The binder covered a mostly helical surface of a YpoC family protein from Bacillus. Aromatic and aliphatic side chains lay exposed there, among lysines, arginines and glutamates.

Target sequence: MRNIQVSAAFANHLFYKESDVIKIKEELSIEDVSSVPFLFDIVHSHGISLEIKPWESRRESVKQIILVWTVKREEISILHKQRNKEKIMKEMPSAIALYINLLFWVNGQPVTSLVNLKSDLEELTWKPVNLAERLSFIMKRPYLYHSFVQLSELFTEMEKMFEKVKIKEKL

Starting design, a 71-residue helical minibinder: MEELLDAPQLKEDVEEVEEEPDPEPAIFLLRQYKEYLKRYPNNKALKEAIERLKEGLREHRRRRRRRRRRR

Predicted structure:
Amino acid sequence: MRNIQVSAAFANHLFYKESDVIKIKEELSIEDVSSVPFLFDIVHSHGISLEIKPWESRRESVKQIILVWTVKREEISILHKQRNKEKIMKEMPSAIALYINLLFWVNGQPVTSLVNLKSDLEELTWKPVNLAERLSFIMKRPYLYHSFVQLSELFTEMEKMFEKVKIKEKL
Amino acid sequence: MEELLDAPQLKEDVEEVEEEPDPEPAIFLLRQYKEYLKRYPNNKALKEAIERLKEGLREHRRRRRRRRRRR
Repeated sequence: MRNIQVSAAFANHLFYKESDVIKIKEELSIEDVSSVPFLFDIVHSHGISLEIKPWESRRESVKQIILVWTVKREEISILHKQRNKEKIMKEMPSAIALYINLLFWVNGQPVTSLVNLKSDLEELTWKPVNLAERLSFIMKRPYLYHSFVQLSELFTEMEKMFEKVKIKEKL
Repeated sequence: MEELLDAPQLKEDVEEVEEEPDPEPAIFLLRQYKEYLKRYPNNKALKEAIERLKEGLREHRRRRRRRRRRR
């Protein structure tokens, strides 16, 4: 395993403190993003060679994100039925990171910064209606049931949108 | 999607945001739930959550007026 220091660009109260260290395996899979938010984007930001850049292999990477999300959606649904706010707060950040990765990778690009996320979202070609406001609410109140419902809707909207992207961009 | 909107947690969220001094999250939820109701007009949980949000916002407005009148 190799250690990488998370840059200030990825510092965000949901995901990382400045100077957090992530441990990376020799072989990375999209599933690893569940435990290490923005894993591929962070590795890329350090100039470390990736065998596969998810934003350049979009059919496969989007498929894998949706598979991971399907499992996580069920887990979080169960936690809400249990009213287990503590575990919801532990699981929702990884689900939100999965969505942000889906969003940027569908648009063919890595996440480079979480600091200017609102302005970066505005420049994306392929995105749901009113994305910035919806995502801001979710990130401020991840413990709410509505945040989970809206995140689920956002995933569905991007999945449907990716069908259009595949046609339009000849993927 | 409609199954998620039948959950009692919708009303529990309303209670949660009503505890906040800032009315903005309640206003956002009301907008969102009204949009969902357009798609699912017979959803009872949505109707109840919407009415609770409206009542809570009216009550919040009354409390703010009383605080502004104090000297």

The binder's first helix lay against target residues Y143, L144 and Y145 and the stretch from H80 to K85. Its second helix faced E133, F137, H146 and E153, and its N-terminal loop reached V149. Every structure and outcome here was computed, with nothing measured in a lab. Each mutant was made from the running best and compared with it.

## Mutant 1: Q9E/P25V/L29V

Q9E/P25V/L29V was expected to hurt. In the first helix, Q9 had hydrogen-bonded to the target's H80 backbone and rested against R83. Glutamate bonded to the K81 backbone instead and left R83. In the second helix, V25 added contact with target F137 and V29 kept the leucine's partners, but binder Y36 came away from target H146. No single replacement could be blamed.

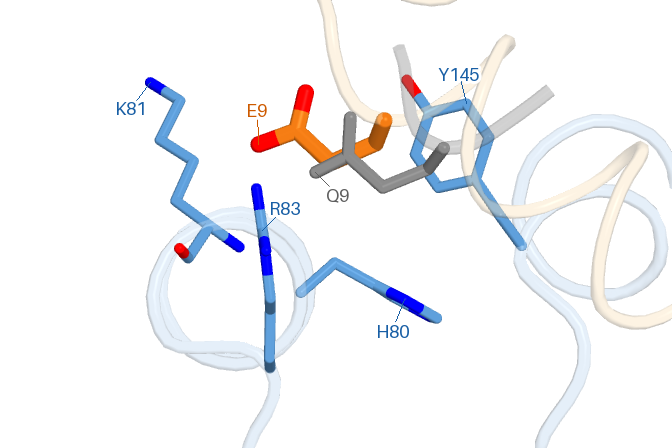
Q9E, with the old side chain in gray, the new one in orange, and target H80, K81, R83 and Y145 in blue. Dashes in these pictures mark polar contacts in a single prediction; the text follows the consensus of the predictions, so the two can differ.

## Mutant 2: E12M/E16M/P25Q

The calculation strongly disfavored E12M/E16M/P25Q. The first-helix glutamates E12 and E16 had formed salt bridges with target R83 and K85, respectively. The methionines still touched the target but could not pair with its charges, while Q25 added contact with target F137. Losing the salt bridges was a plausible cause, though it was not tested separately.

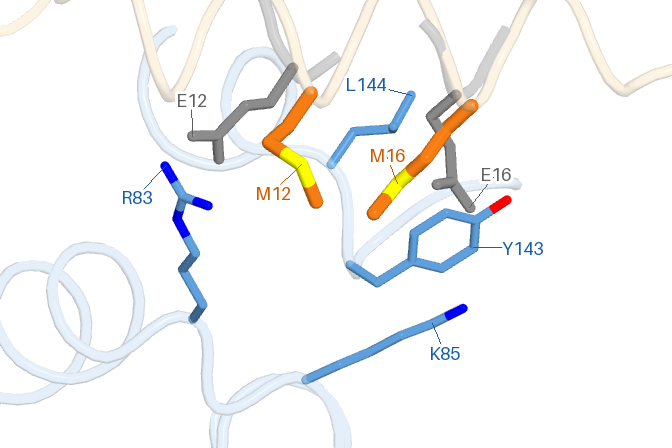
E12M and E16M beside target R83, K85, Y143 and L144.

## Mutant 3: Q9L

Q9L was expected to enhance affinity and became the running best. Leucine gave up the hydrogen bond to the target's H80 backbone and nestled against H80, R83 and Y145. Those rings and the hydrocarbon stem of the arginine probably suited a nonpolar neighbor. A surface hydrogen bond is often worth little, since water can supply one too.

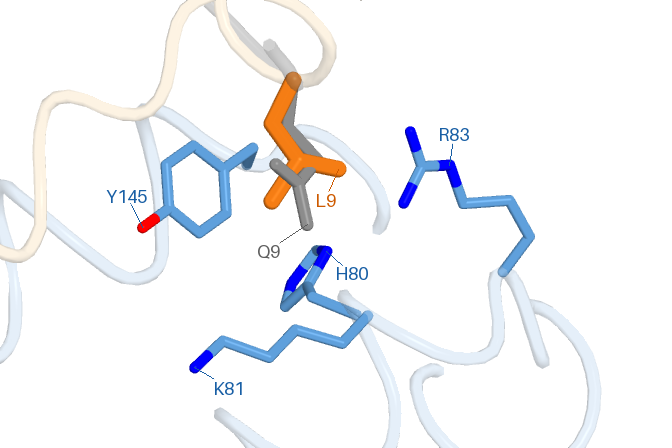
Q9L among target H80, K81, R83 and Y145.

## Mutant 4: L9F/F28M/Y36S

L9F/F28M/Y36S was expected to be a much weaker binder. It could not be placed reliably on the target, so its contacts were unknown. Previously, second-helix F28 had lain against target E133, R134 and F137, and Y36 against H146, V149 and E153. Removing both rings may have cost too much packing, and phenylalanine may have crowded the site that held L9.

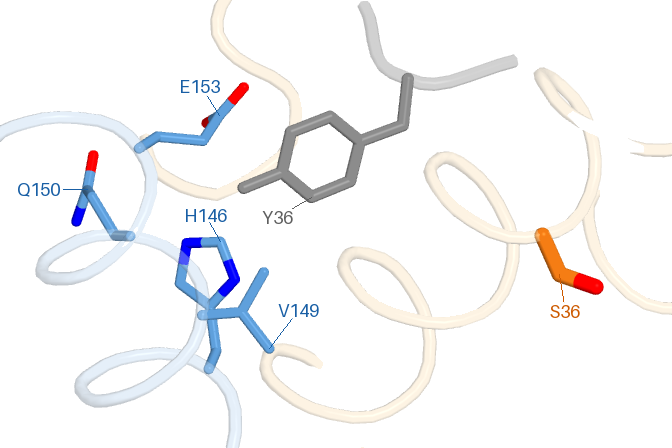
Y36S laid onto the earlier pose, with target H146, V149, Q150 and E153.

## Mutant 5: Y36F

Y36F left predicted affinity about the same and was not kept. Phenylalanine stayed against target H146 and V149 but lost touch with E153, to which the tyrosine had hydrogen-bonded. The hydroxyl therefore seemed dispensable, and whatever this position contributed probably came from the ring.

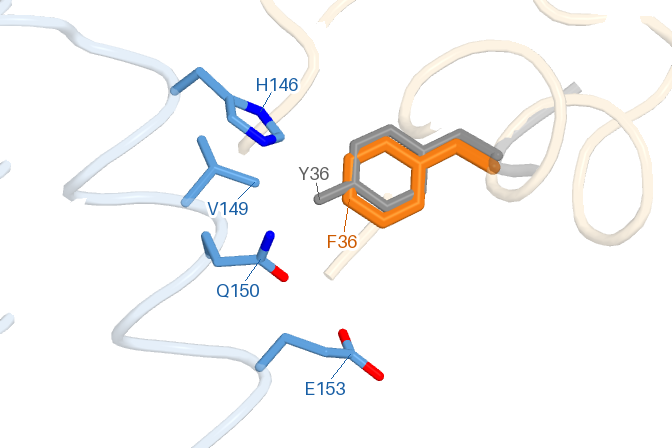
Y36F near target H146, V149, Q150 and E153.

## Mutant 6: D13N

D13N was expected to reduce affinity sharply, and no dependable bound structure emerged. From the first helix, D13 had sat against target L144 and Y145 and hydrogen-bonded to the backbone of Y145 and H146. A carboxylate is well suited to accepting bonds from neighboring backbone NH groups. Asparagine is nearly the same size but is neutral and trades an acceptor oxygen for a donor, which suggested that shape alone was not enough here.

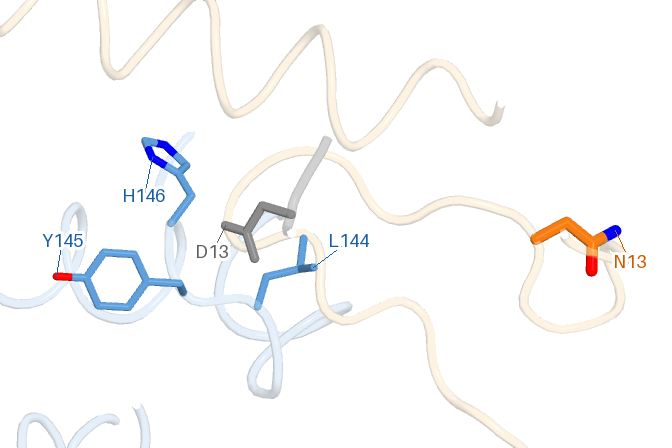
D13N superimposed on the earlier pose, beside target L144, Y145 and H146.

## Mutant 7: M1V/L4N/D13W

M1V/L4N/D13W was heavily disfavored by the calculation, and its placement was uncertain. In the N-terminal loop, M1 had touched target V149 and E153, while the backbone of L4 had bonded to target Y145. A bulky tryptophan cannot accept hydrogen bonds as D13 did. Given D13N, that may have been sufficient, although the loop replacements could have contributed.

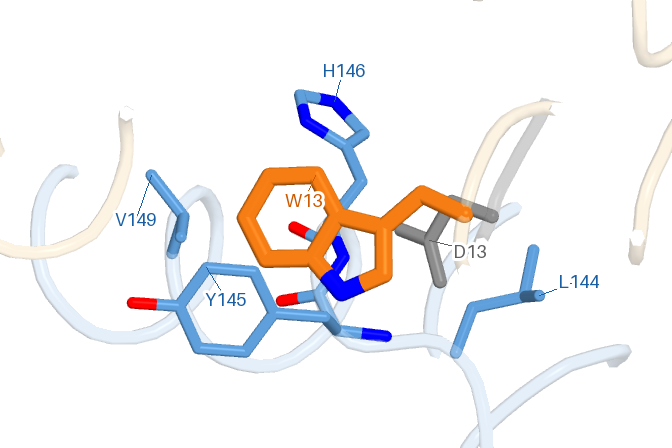
D13W laid onto the earlier pose, with target L144, Y145, H146 and V149.

## Mutant 8: E16Q/E20R/F28L

E16Q/E20R/F28L was expected to be a weaker binder. Q16 kept contact with target L144 but lost Y143 and the salt bridge to K85. In the loop after the first helix, R20 traded the glutamate's salt bridge with target R141 for a hydrogen bond to Y143. L28 still met target E133 and F137 but no longer reached R134. Lost charge pairing and thinner packing were both possible causes.

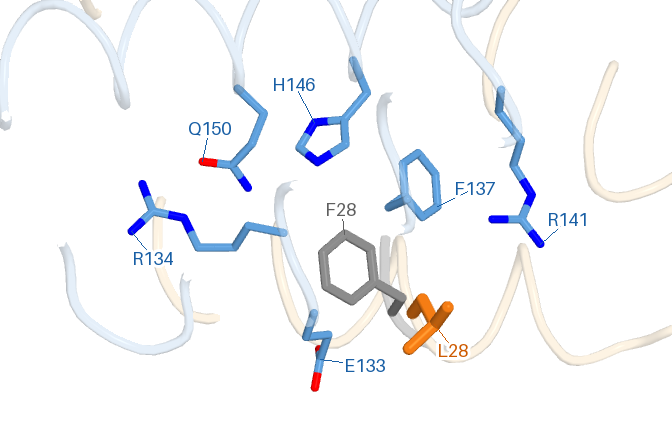
F28L with target E133, R134, F137, R141, H146 and Q150.

## Mutant 9: E20K

E20K was expected to make little difference, and the running best stayed as it was. The salt bridge to target R141 disappeared, and lysine found no lasting partner. Since even a charge reversal was tolerated, this loop contact appeared to matter little. That pointed toward positions 16 or 28 as the trouble in the previous mutant.

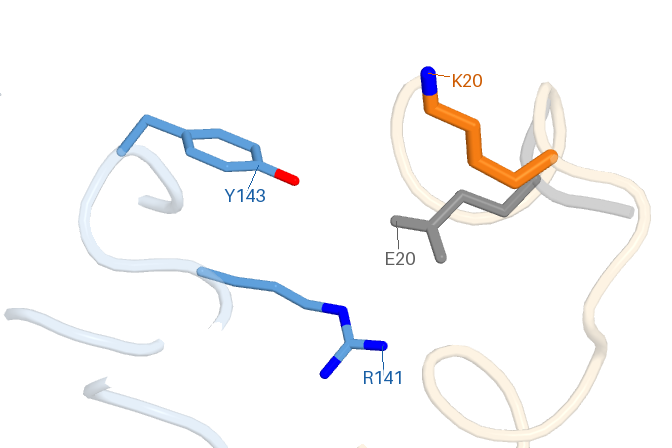
E20K near target R141 and Y143.

## Mutant 10: M1K

M1K was expected to hurt badly, and the binder could no longer be positioned with confidence. Methionine had rested on target V149 and E153. Lysine might seem a natural partner for that glutamate, but the result suggested that covering the nonpolar valine mattered more, a job poorly suited to a charged side chain.

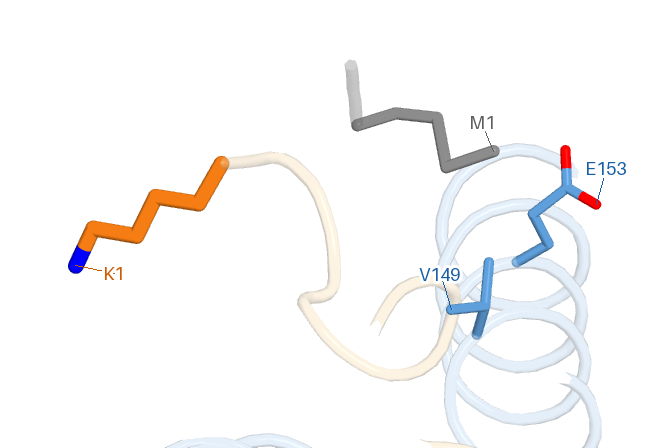
M1K overlaid on the earlier pose, next to target V149 and E153.

## Mutant 11: F28H

The calculation strongly disfavored F28H and gave no trustworthy bound arrangement. Phenylalanine had lain against target F137, E133 and R134. Histidine is also aromatic, but it is smaller and more costly to remove from water, so this site seemed to prefer a hydrophobic ring.

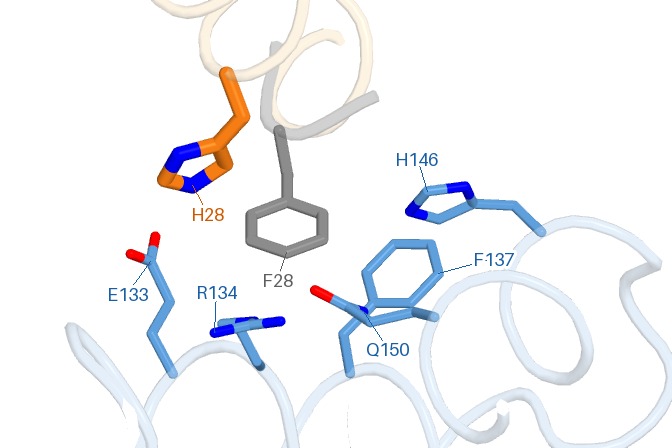
F28H laid onto the earlier pose, with target E133, R134, F137, H146 and Q150.

## Mutant 12: R31N

With R31N, predicted affinity was essentially unchanged, and the replacement was not carried forward. The second-helix arginine had formed a salt bridge with target E133, whereas asparagine made no persistent contact. As at position 20, the attraction may have barely repaid the cost of holding flexible, hydrated side chains together.

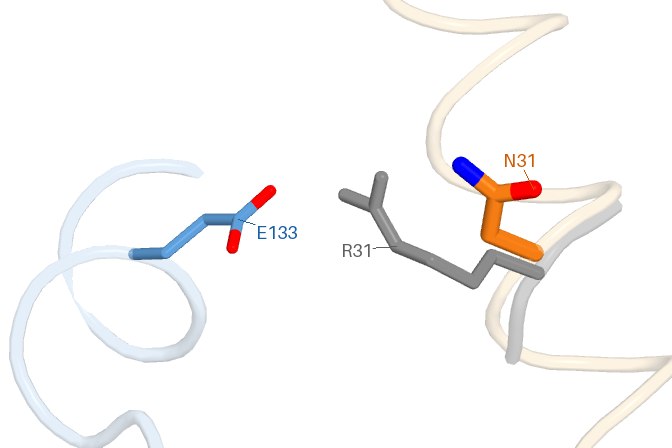
R31N opposite target E133.

## Mutant 13: L10M/E35R/R64Y

L10M/E35R/R64Y was favored by the calculation and joined Q9L in the running best. In the second helix, E35 had had no stable partner. R35 formed a salt bridge with target E153, while binder R39 lost its own, and it also came close to the like-charged target R134. M10 lost the leucine's contact with target Y145, and binder D6 settled against that ring. Position 64, in the third helix, made no consistent contact before or after. The new salt bridge was an appealing explanation, but no mutant isolated it.

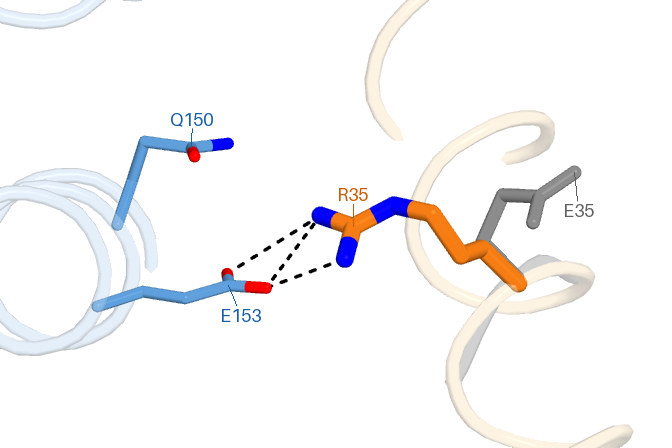
E35R beside target Q150 and E153.

## Mutant 14: R31S/R35E/L46Y

R31S/R35E/L46Y was expected to reduce affinity. S31 and E35 lost the arginines' salt bridges to target E133 and E153, while position 46, in the third helix, stayed out of the interface. The N-terminal loop also rearranged its contacts, with binder L5 taking over from M1 on target V149. Because R31N had been tolerated, restoring a negative charge near target E153 was the likelier cause, though an unproven one.

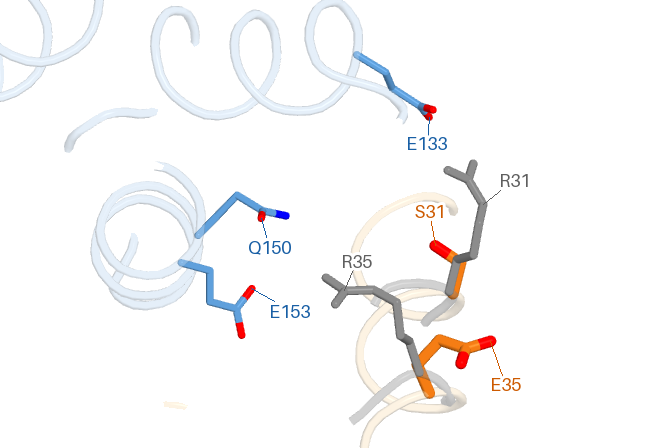
R31S and R35E with target E133, Q150 and E153.

## Mutant 15: L9I/R31N/Y36H

L9I/R31N/Y36H was expected to be a far weaker binder. I9 only grazed target Y145, where leucine had also met H80 and R83. H36 merely brushed target H146 and E153 and lost V149, and N31 again had no partner. The whole binder shifted, and its M1, L4 and D6 lost contacts. With R31N neutral earlier, suspicion fell on isoleucine's branching near the backbone, histidine's smaller and more polar ring, or both.

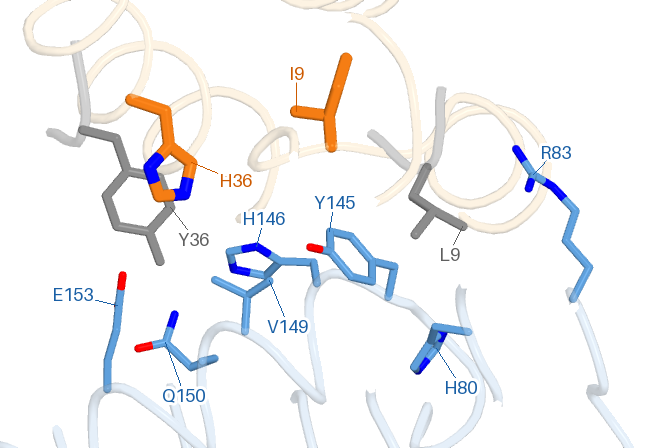
L9I and Y36H with target H80, R83, Y145, H146, V149 and E153.

## The overall best and its lessons

The best design carried Q9L/L10M/E35R/R64Y. It was expected to be a much stronger binder than the starting design, and its interface was predicted with confidence.

Final sequence: MEELLDAPLMKEDVEEVEEEPDPEPAIFLLRQYKRYLKRYPNNKALKEAIERLKEGLREHRRRYRRRRRRR

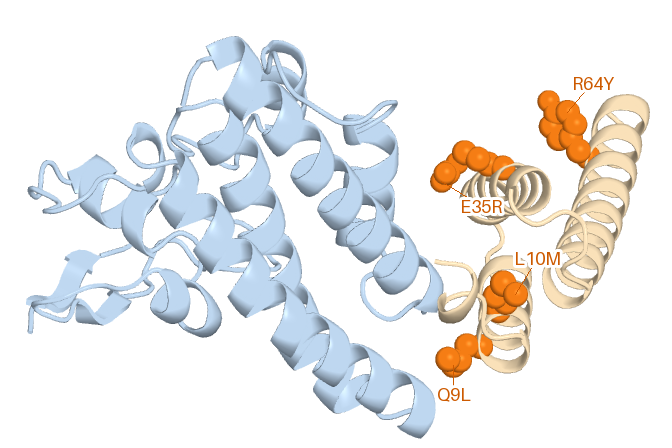
The whole final complex, with the target in pale blue, the binder in pale orange, and side chains that differ from the start as orange spheres.

The predictions favored an aspartate at binder position 13 to meet the backbone of target Y145 and H146, supported by nonpolar packing. That meant leucine at 9 against target H80, R83 and Y145, phenylalanine at 28 against F137, and methionine at 1 over V149. Single replacements supported each of these choices. At position 36, either tyrosine or phenylalanine served to cover target H146 and V149.

With less certainty, since the evidence came from combined replacements, the predictions favored glutamates at binder positions 12 and 16 facing target R83 and K85, and arginine at 35 facing E153. The salt bridges from positions 20 and 31 each appeared optional. The changes most clearly worth avoiding were neutralizing the aspartate at 13, putting a lysine at 1 and making the ring at 28 polar.